# Fitting an antibody to a thioesterase

Our target is a thioesterase from Actinomycetota, or possibly one domain of it. The site we're looking at spans several strands and the helices and loops beside them.

Here is the target: MGELAERMGVLWHVLTPEHSVASMPVEGNRQPVGLLHGGAHVVLAESMGSMAANLHAGQDRLAMGIEINASHSRSVRSGFVIATCDALHLGSTLATHEIVIRDEEGHRLSTVRMTNIIREAR

And here is our starting antibody Fv: VH: QVQLVQSGAEVKKPGSSVKVSCKASGYSFSSYQFHWVRQAPGQGLEWIGVILPFIGNTAYNQKFKGRATITADKSTSTAYMELSSLRSEDTAVYYCARDVISEKDLLSVMGVWGQGTLVTVSS VL: QIQLTQSPSSLSASVGDRVTITCSASSSVYLFYWYQQKPGKAPKAWIYKTSTLLSGVPSRFSGSGSGTDYTLTISSLQPEDFATYYCQQRYGNLATFGGGTKVEIK

This is the structural model for those sequences.
């Protein structure tokens, strides 16, 4: 997990290539008007998708992000969010994950899909 | 059923080091955080640090930075905590604890605990 | 690092009494927990997410709070509730326990 995710307060609850769960506080990650920054959702999701794909790729390969898309459908202003990352495809060349971010009550805030390409490490 | 079995009690001299082990059984070892928590006689709980074995990521209570080292061996499903430069105030029961995930919220809590390892530091 | 201060450090109460334990954080916290520990035993998770009881925890226990101030309440104290209770917070990978509150039955 990178330095940015640590500064954002990200906590991993479970981590596997197929399924992971993380949380992030709203405080410290707000946009100027006081809502959780849309970019913070994307950083959290990218971190989860990248980590899951690299664990799938293993020791001698690298997973590199080639596509991420996000749709933000609800805002949140306080507390924390919970993100789930689930594999849609774990292949030899491509790994695709869906990341859904919800508030404390389970309301969907963001839906993210991320694709990584897997290549030999040099 | 998840169980955590810790290594036995230790008696150590000031200035030495101790390494406590915590062997996990009955569940996937690498996917969940493992914590170390100590409790001096008659005192409260003190969190030492954590490891996520899948990636080896660690974090420590500032009080123990430089003295505590937490590691994991995935092949044996065992977490370790080493505390160096021991002092008499390090006399405590050292617990390992593993996160469990709530089904309702998918949030972690320290739900499985080892039996504790008494470490006594005396001259 | 975030500090948690529990109050009181100990209390004595009769069976049937309402007992309230408080926990104050040095700054706002979000993932908040309570643990029960009986003498000679490892702690048990009791409440997570501020107010959600772990499986098997009697409904006489409740948790509440937000920001910096949190409480654990036992609505009608029972003999088996004799224990020390610890609050805990988690932020990122870091965790902090409160100093504990020992509950004694008169």
């Amino acid at each position: 997990m990178g330095e940015l995710a640590e500064r954002m307060g990200v906590l991993w609850h479970v981590l596997t290539p197929e399924h992971s769960v993380a949380s992030m506080p709203v405080e410290g990650n707000r946009q100027p008007v006081g809502l959780l920054h849309g970019g913070a959702h994307v950083v959290l999701a990218e971190s989860m998708g990248s980590m899951a794909a690299n664990l799938h790729a293993g020791q001698d390969r690298l997973a590199m992000g080639i596509e991420i898309n996000a749709s933000h459908s609800r805002s949140v202003r306080s507390g924390f969010v919970i993100a789930t990352c689930d594999a849609l495809h774990l292949g030899s060349t491509l790994a695709t994950h869906e990341i859904v971010i919800r508030d404390e009550e389970g309301h969907r805030l963001s839906t993210v899909r991320m694709t990584n390409i897997i290549r030999e490490a040099r | 059923q998840v169980q955590l079995v810790q290594s036995g009690a230790e008696v150590k001299k000031p200035g030495s080091s101790v390494k406590v082990s915590c062997k996990a059984s009955g569940y996937s070892f690498s996917s969940y955080q493992f914590h170390w928590v100590r409790q001096a006689p008659g005192q409260g709980l003190e969190w030492i640090g954590v490891i996520l074995p899948f990636i080896g990521n660690t974090a420590y209570n500032q009080k123990f930075k430089g003295r505590a080292t937490i590691t994991a061996d995935k092949s044996t499903s065992t977490a370790y905590m080493e505390l160096s430069s021991l002092r008499s105030e390090d006399t405590a029961v050292y617990y390992c604890a593993r996160d469990v995930i709530s089904e309702k919220d998918l949030l972690s809590v320290m739900g499985v605990w080892g039996q504790g390892t008494l470490v006594t530091v005396s001259s | 690092q975030i500090q948690l201060t529990q109050s009181p450090s100990s209390l004595s109460a009769s069976v049937g009494d309402r007992v309230t334990i408080t926990c104050s954080a040095s700054s706002s916290v979000y993932l908040f927990y309570w643990y029960q520990q009986k003498p000679g035993k490892a702690p048990k998770a009791w409440i997570y997410k501020t107010s959600t009881l772990l499986s098997g925890v009697p409904s006489r226990f409740s948790g509440s709070g937000s920001g910096t101030d949190y409480t654990l309440t036992i609505s009608s104290l029972q003999p088996e509730d004799f224990a020390t209770y610890y609050c805990q917070q988690r932020y990122g990978n870091l965790a902090t326990f409160g100093g504990g509150t020992k509950v004694e039955i008169k």

Every structure and binding effect you'll meet is computed rather than measured, and may be mistaken.

Numbering runs sequentially along each chain. Antibody residues carry H: for heavy or L: for light, so a bare H13 or L11 belongs to the target. Each mutant is made from the best design so far, which I'll call the incumbent.

## The light-chain loops and their heavy-chain partners

We begin with H:L107S and L:L31I. Taken together, they give a mutant predicted to bind far less tightly than the incumbent. H:L107, in CDR-H3, rests against H13, F80 and I82, and L:L31, in CDR-L1, also meets F80. The mutant can't be placed reliably on the target. Serine gives up hydrophobic surface and isoleucine moves a branch, but we can't separate their effects here.

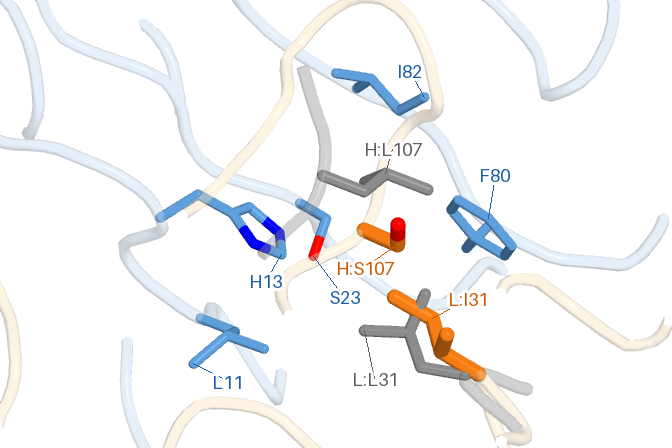
L:L31I and H:L107S are overlaid on the incumbent's pose near L11, H13, F80 and I82, with old side chains gray, new ones orange and target residues blue. These views use one predicted model apiece and draw its polar contacts as dashes; the text counts only contacts that most of the models share.

Now, when it comes to L:L31W, predicted binding gets much worse. The leucine lies against F80, and you might imagine tryptophan stacking there, yet no dependable binding arrangement emerges. Perhaps the double ring is too bulky for the space.

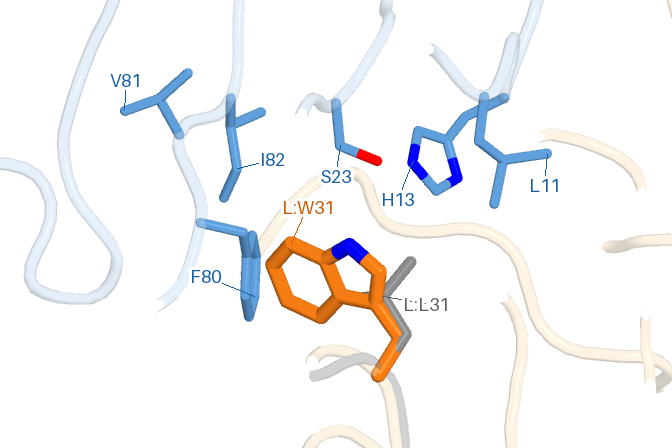
L:L31W is overlaid on the incumbent's pose beside L11, H13, F80 and I82.

Next is L:G92R, by the model's reckoning a far weaker binder than the incumbent. This CDR-L3 glycine makes a backbone-to-backbone hydrogen bond with G9. With arginine, the antibody's placement is uncertain. So close an approach may leave little room for a long, charged side chain.

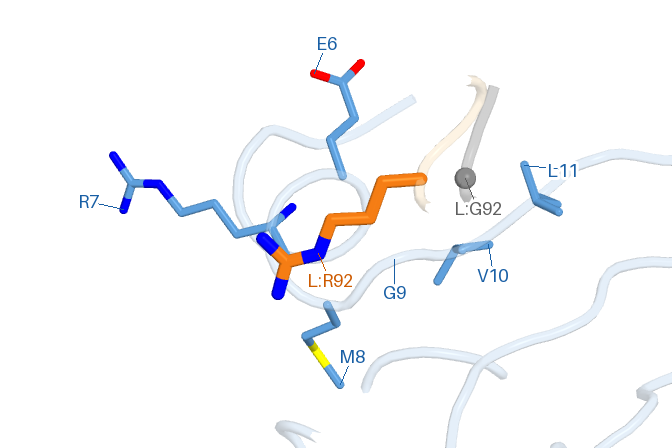
L:G92R appears beside the target stretch from E6 to L11.

After H:Q33F with L:Y30Q, the modelled interface is plausibly much less stable. H:Q33, in CDR-H1, only grazes L11 and W12, while L:Y30, in CDR-L1, sits against P25 and F80. We have no trustworthy contacts for the replacements. Losing one ring could cost packing and adding the other could crowd the site, so either may be responsible.

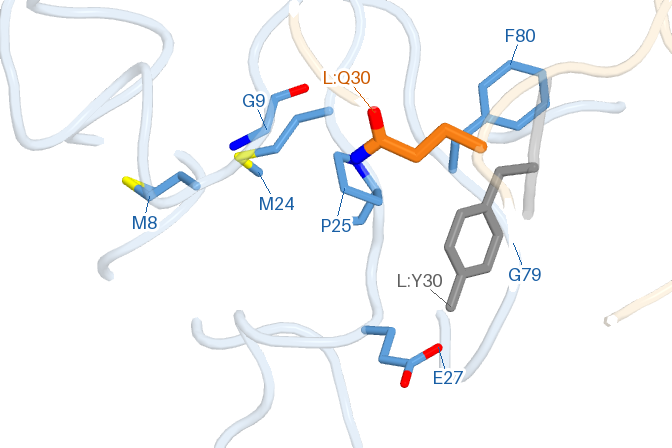
L:Y30Q is superimposed on the incumbent's pose near G9, P25 and F80.

If we make H:D105L and L:N93M, binding is expected to be far poorer. Both original residues make only glancing contact: H:D105, in CDR-H3, with I82, and L:N93, in CDR-L3, with V10, L11 and W12. The mutant finds no convincing fit, and those faint contacts don't explain why.

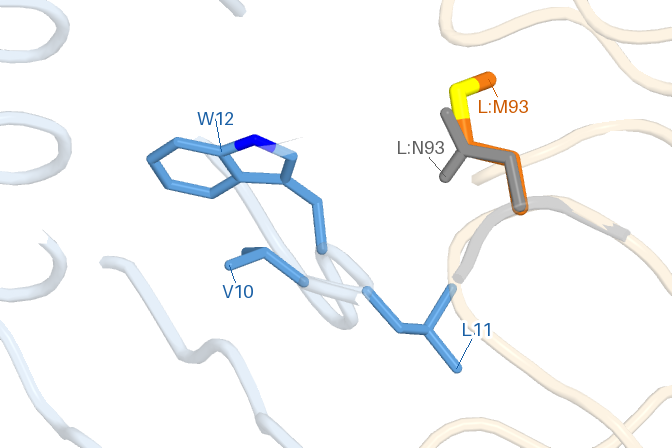
L:N93M is laid onto the incumbent's pose beside V10, L11 and W12.

The L:L31V mutant looks, in the prediction, like a much worse binder than the incumbent. Its position on the target is unresolved, but valine is shorter than leucine and may not reach F80. With tryptophan also faring badly, I'd infer that shape matters here as well as hydrophobicity.

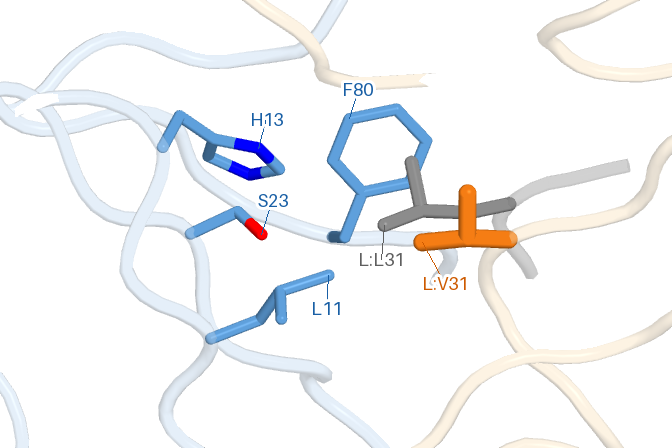
L:L31V is shown with L11, H13, S23 and F80.

## CDR-H2 and CDR-H3 on the strands

Taken alone, H:L52H is predicted to bind far less tightly than the incumbent. This CDR-H2 leucine nestles against W12 and L15, whereas the histidine mutant has no reliable placement. A polar ring may be a poor partner for those two hydrophobic side chains.

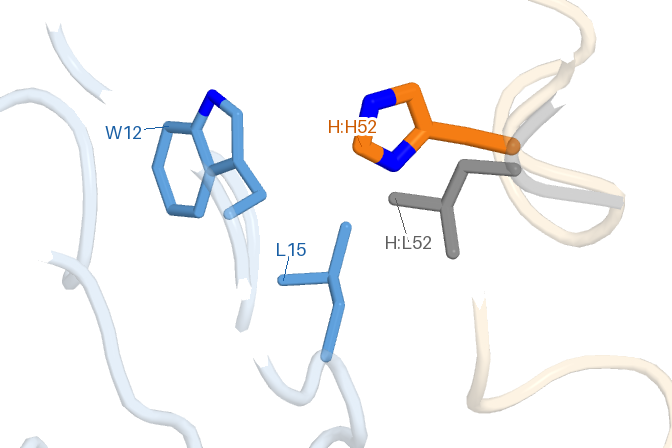
H:L52H appears alongside W12 and L15.

When it comes to H:L52V, computed binding again gets much worse. We can't say where this mutant sits. Valine keeps the hydrophobic character but is a carbon shorter, which suggests that the position also needs enough reach to cover W12 and L15.

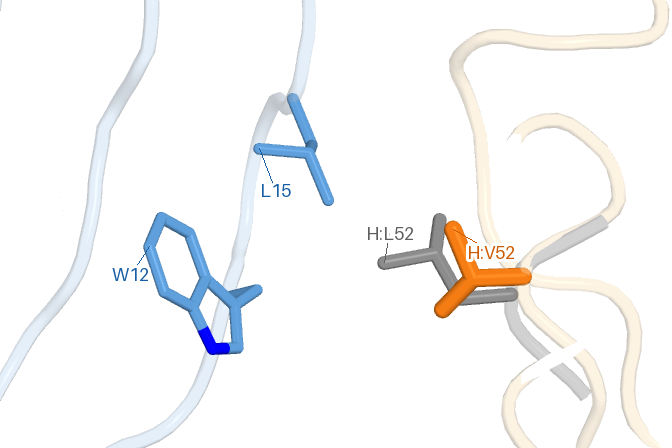
H:L52V is drawn with W12 and L15.

By the model's reckoning, H:L107N is a far weaker binder than the incumbent. The leucine's contacts with H13, F80 and I82 give way to an uncertain complex. Asparagine is roughly leucine's size, so a likely problem is burying an amide against a mostly nonpolar surface.

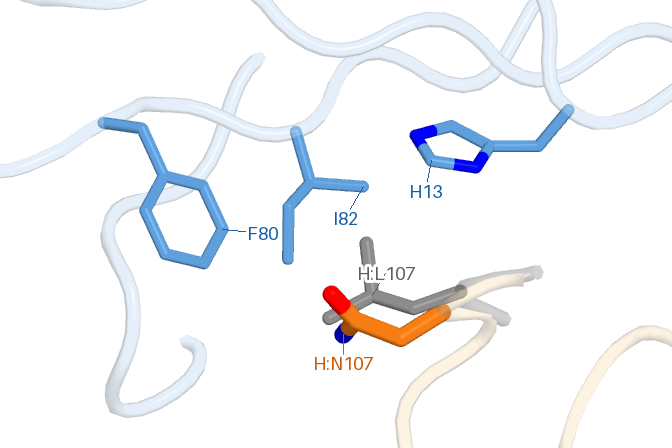
H:L107N is overlaid on the incumbent's pose near H13, F80 and I82.

After H:D105L by itself, the predicted interface is much less stable. The aspartate merely brushes I82, and the mutant can't be positioned with confidence, so contacts offer no explanation. Aspartate might help shape the loop. This mutation alone could account for the earlier result with L:N93M, whose own effect remains unknown.

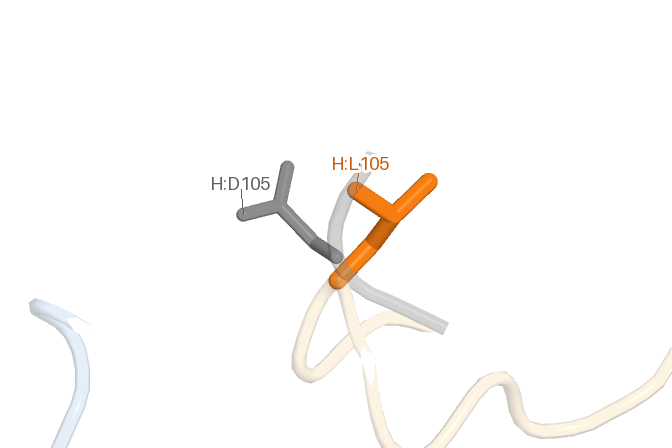
H:D105L is overlaid on the incumbent's pose, with no target residue near enough to draw.

If H:L107T is made, binding is expected to be much poorer. Again, no credible arrangement replaces leucine's packing against H13, F80 and I82. Threonine, like serine and asparagine, is polar, so this patch seems to favor a substantial hydrocarbon side chain. Our incumbent is still the starting design.

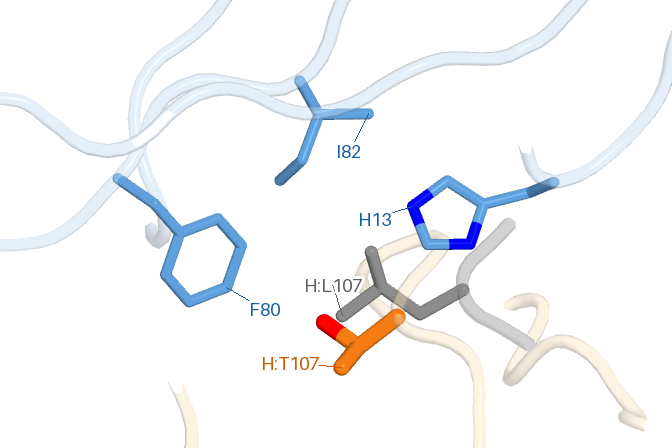
H:L107T is shown beside H13, F80 and I82.

## The light chain at the helix and loops

The L:G92S mutant looks like a better binder in the model, and it becomes the incumbent. Glycine's backbone bond to G9 gives way to a hydrogen bond with the backbone of E6, in a helix, and serine packs against both residues. Elsewhere, L:L31 gains contact with L11 and L:N93 bonds to the W12 backbone, while H:S31 loses its backbone bond to L15 and H:Y32 its packing against V14. A small polar side chain seems to fit where arginine doesn't, perhaps letting the antibody settle differently.

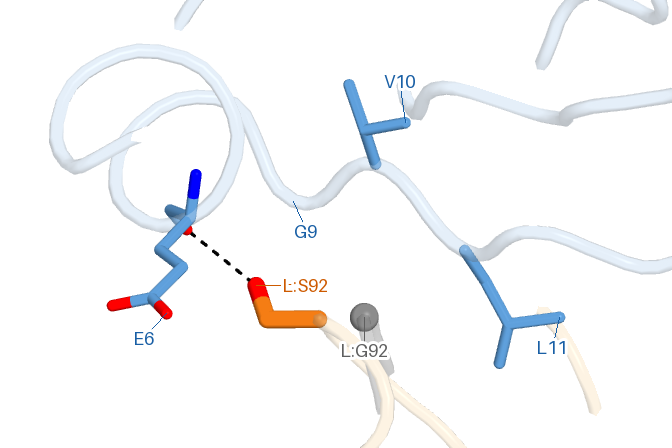
L:G92S appears with E6, G9, V10 and L11.

Taken alone on that background, L:K49R is predicted to bind about as tightly as the incumbent, so lysine stays. In the incumbent, this CDR-L2 lysine leans on F80. Arginine keeps that contact and adds a salt bridge with E104 and a hydrogen bond to its backbone. The cost of pulling charged groups away from water may cancel the gain.

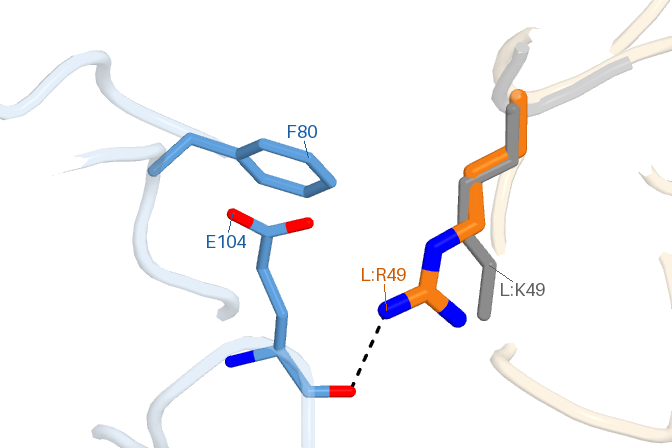
L:K49R is drawn beside F80 and E104.

## Around the target's W12

By the model's reckoning, H:L52F is a stronger binder, and it joins L:G92S in the incumbent. By this stage the leucine only skims L15, whereas phenylalanine reaches M1, W12 and L15. H:Q33 also gains a hydrogen bond to the H13 backbone, though H:F54 loses contact with T16. A large nonpolar ring plausibly covers this patch in a way that neither valine nor histidine can.

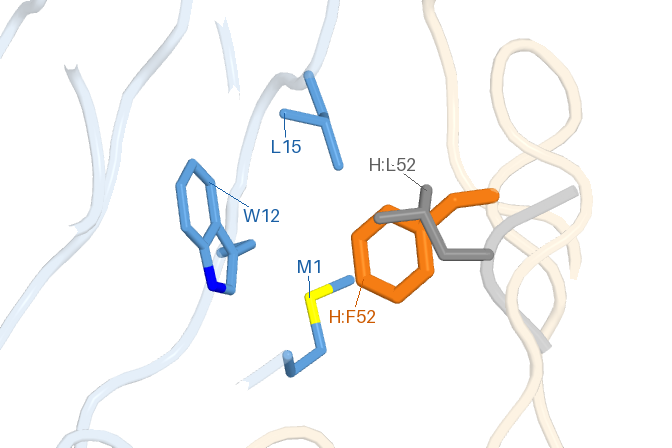
H:L52F is shown with M1, W12 and L15.

After H:S31D with H:Q33N, the computed interface is plausibly more stable, and both CDR-H1 mutations carry forward. H:S31 lightly touches L15 and T16, and the aspartate is just as peripheral, near V14 and T16. H:Q33 bonds to the backbones of W12 and H13, while asparagine keeps only the W12 bond. These contacts don't explain the improvement, and we can't credit either mutation alone.

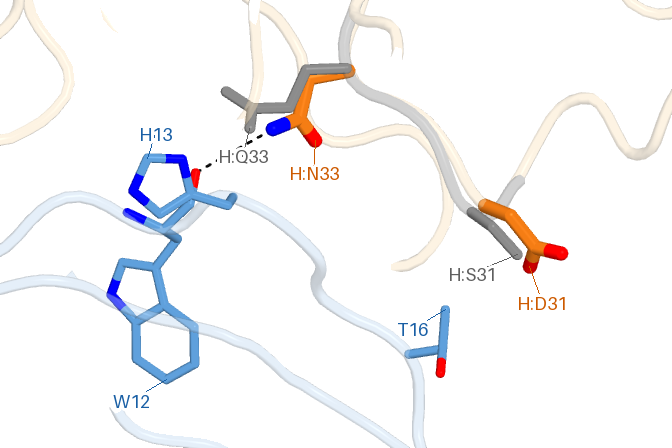
H:S31D and H:Q33N appear near W12, H13 and T16.

If we make L:N93V, binding is expected to be far poorer, so asparagine stays. Its hydrogen bond to the W12 backbone disappears, and valine hardly reaches M1, E6 and V10. H:F52 also loses L15. There are gains, with H:I101 meeting H13 and L:S92 packing against G9 and bonding to its backbone, but apparently they don't compensate. I'd infer that the amide helps anchor this loop.

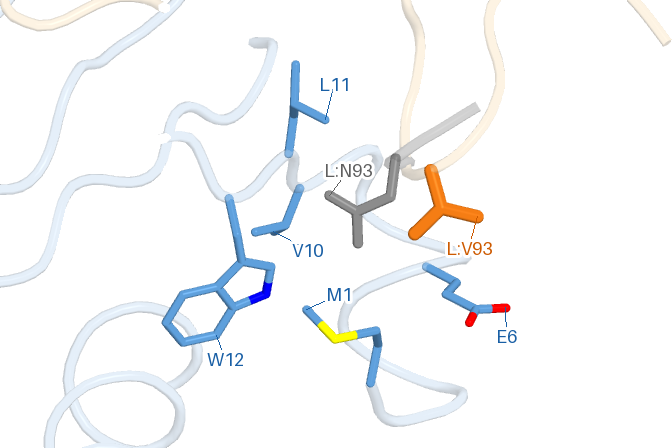
L:N93V is drawn with M1, E6, V10, L11 and W12.

The mutant with H:F52Y and L:L31T looks, as modelled, like a worse binder, and the incumbent stands. Tyrosine keeps phenylalanine's contacts with M1, W12 and L15. Threonine holds on to L11 but loses leucine's contacts with H13 and F80, while L:Y30 picks up L11. The lost packing is a reasonable suspect, though tyrosine's hydroxyl could carry a cost too.

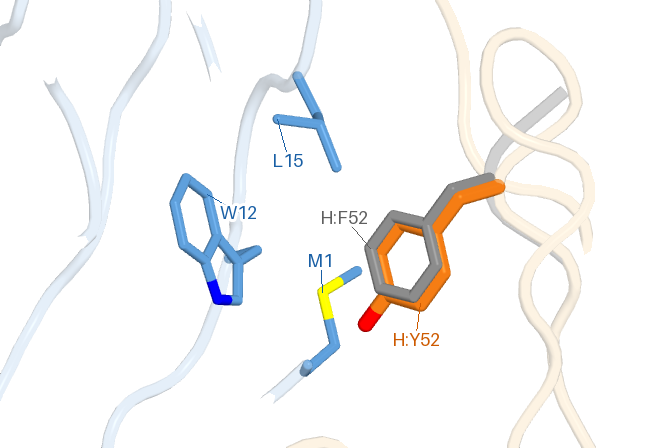
H:F52Y is shown beside M1, W12 and L15.

## The whole interface

The best design overall carries H:S31D, H:Q33N, H:L52F and L:G92S. It is predicted to bind far better than the start, with a confidently modelled interface.

Here is its sequence: VH: QVQLVQSGAEVKKPGSSVKVSCKASGYSFSDYNFHWVRQAPGQGLEWIGVIFPFIGNTAYNQKFKGRATITADKSTSTAYMELSSLRSEDTAVYYCARDVISEKDLLSVMGVWGQGTLVTVSS VL: QIQLTQSPSSLSASVGDRVTITCSASSSVYLFYWYQQKPGKAPKAWIYKTSTLLSGVPSRFSGSGSGTDYTLTISSLQPEDFATYYCQQRYSNLATFGGGTKVEIK

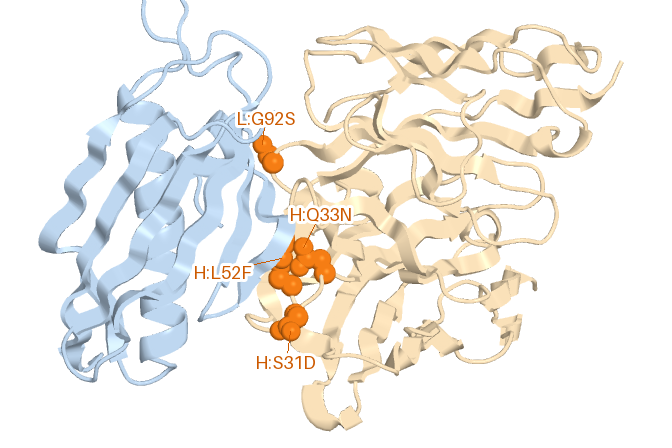
The whole final complex shows the target in pale blue and the antibody in pale orange, with side chains that differ from the start as orange spheres.

So what does this target want? The predictions favor well-fitted hydrophobic side chains on two patches. Around F80, that means leucine at H:107, which also meets H13 and I82, and leucine at L:31, which also meets L11 and H13. Beside them, L:Y30 covers P25 and F80 and hydrogen-bonds to S23. On M1, W12 and L15, they favor phenylalanine at H:52.

They also favor compact polar residues facing the target's backbone: serine at L:92 for E6, and asparagine at L:93 for W12. Asparagine at H:33 bonds to W12 too, though it is favored only as part of a pair with aspartate at H:31.

The predictions argue against polar residues at H:107, valine or tryptophan at L:31, valine or histidine at H:52, arginine at L:92 and valine at L:93. An extra salt bridge from L:49 brings no clear predicted gain. And they favor keeping aspartate over leucine at H:105, a reminder that a residue with little contact isn't necessarily free to change.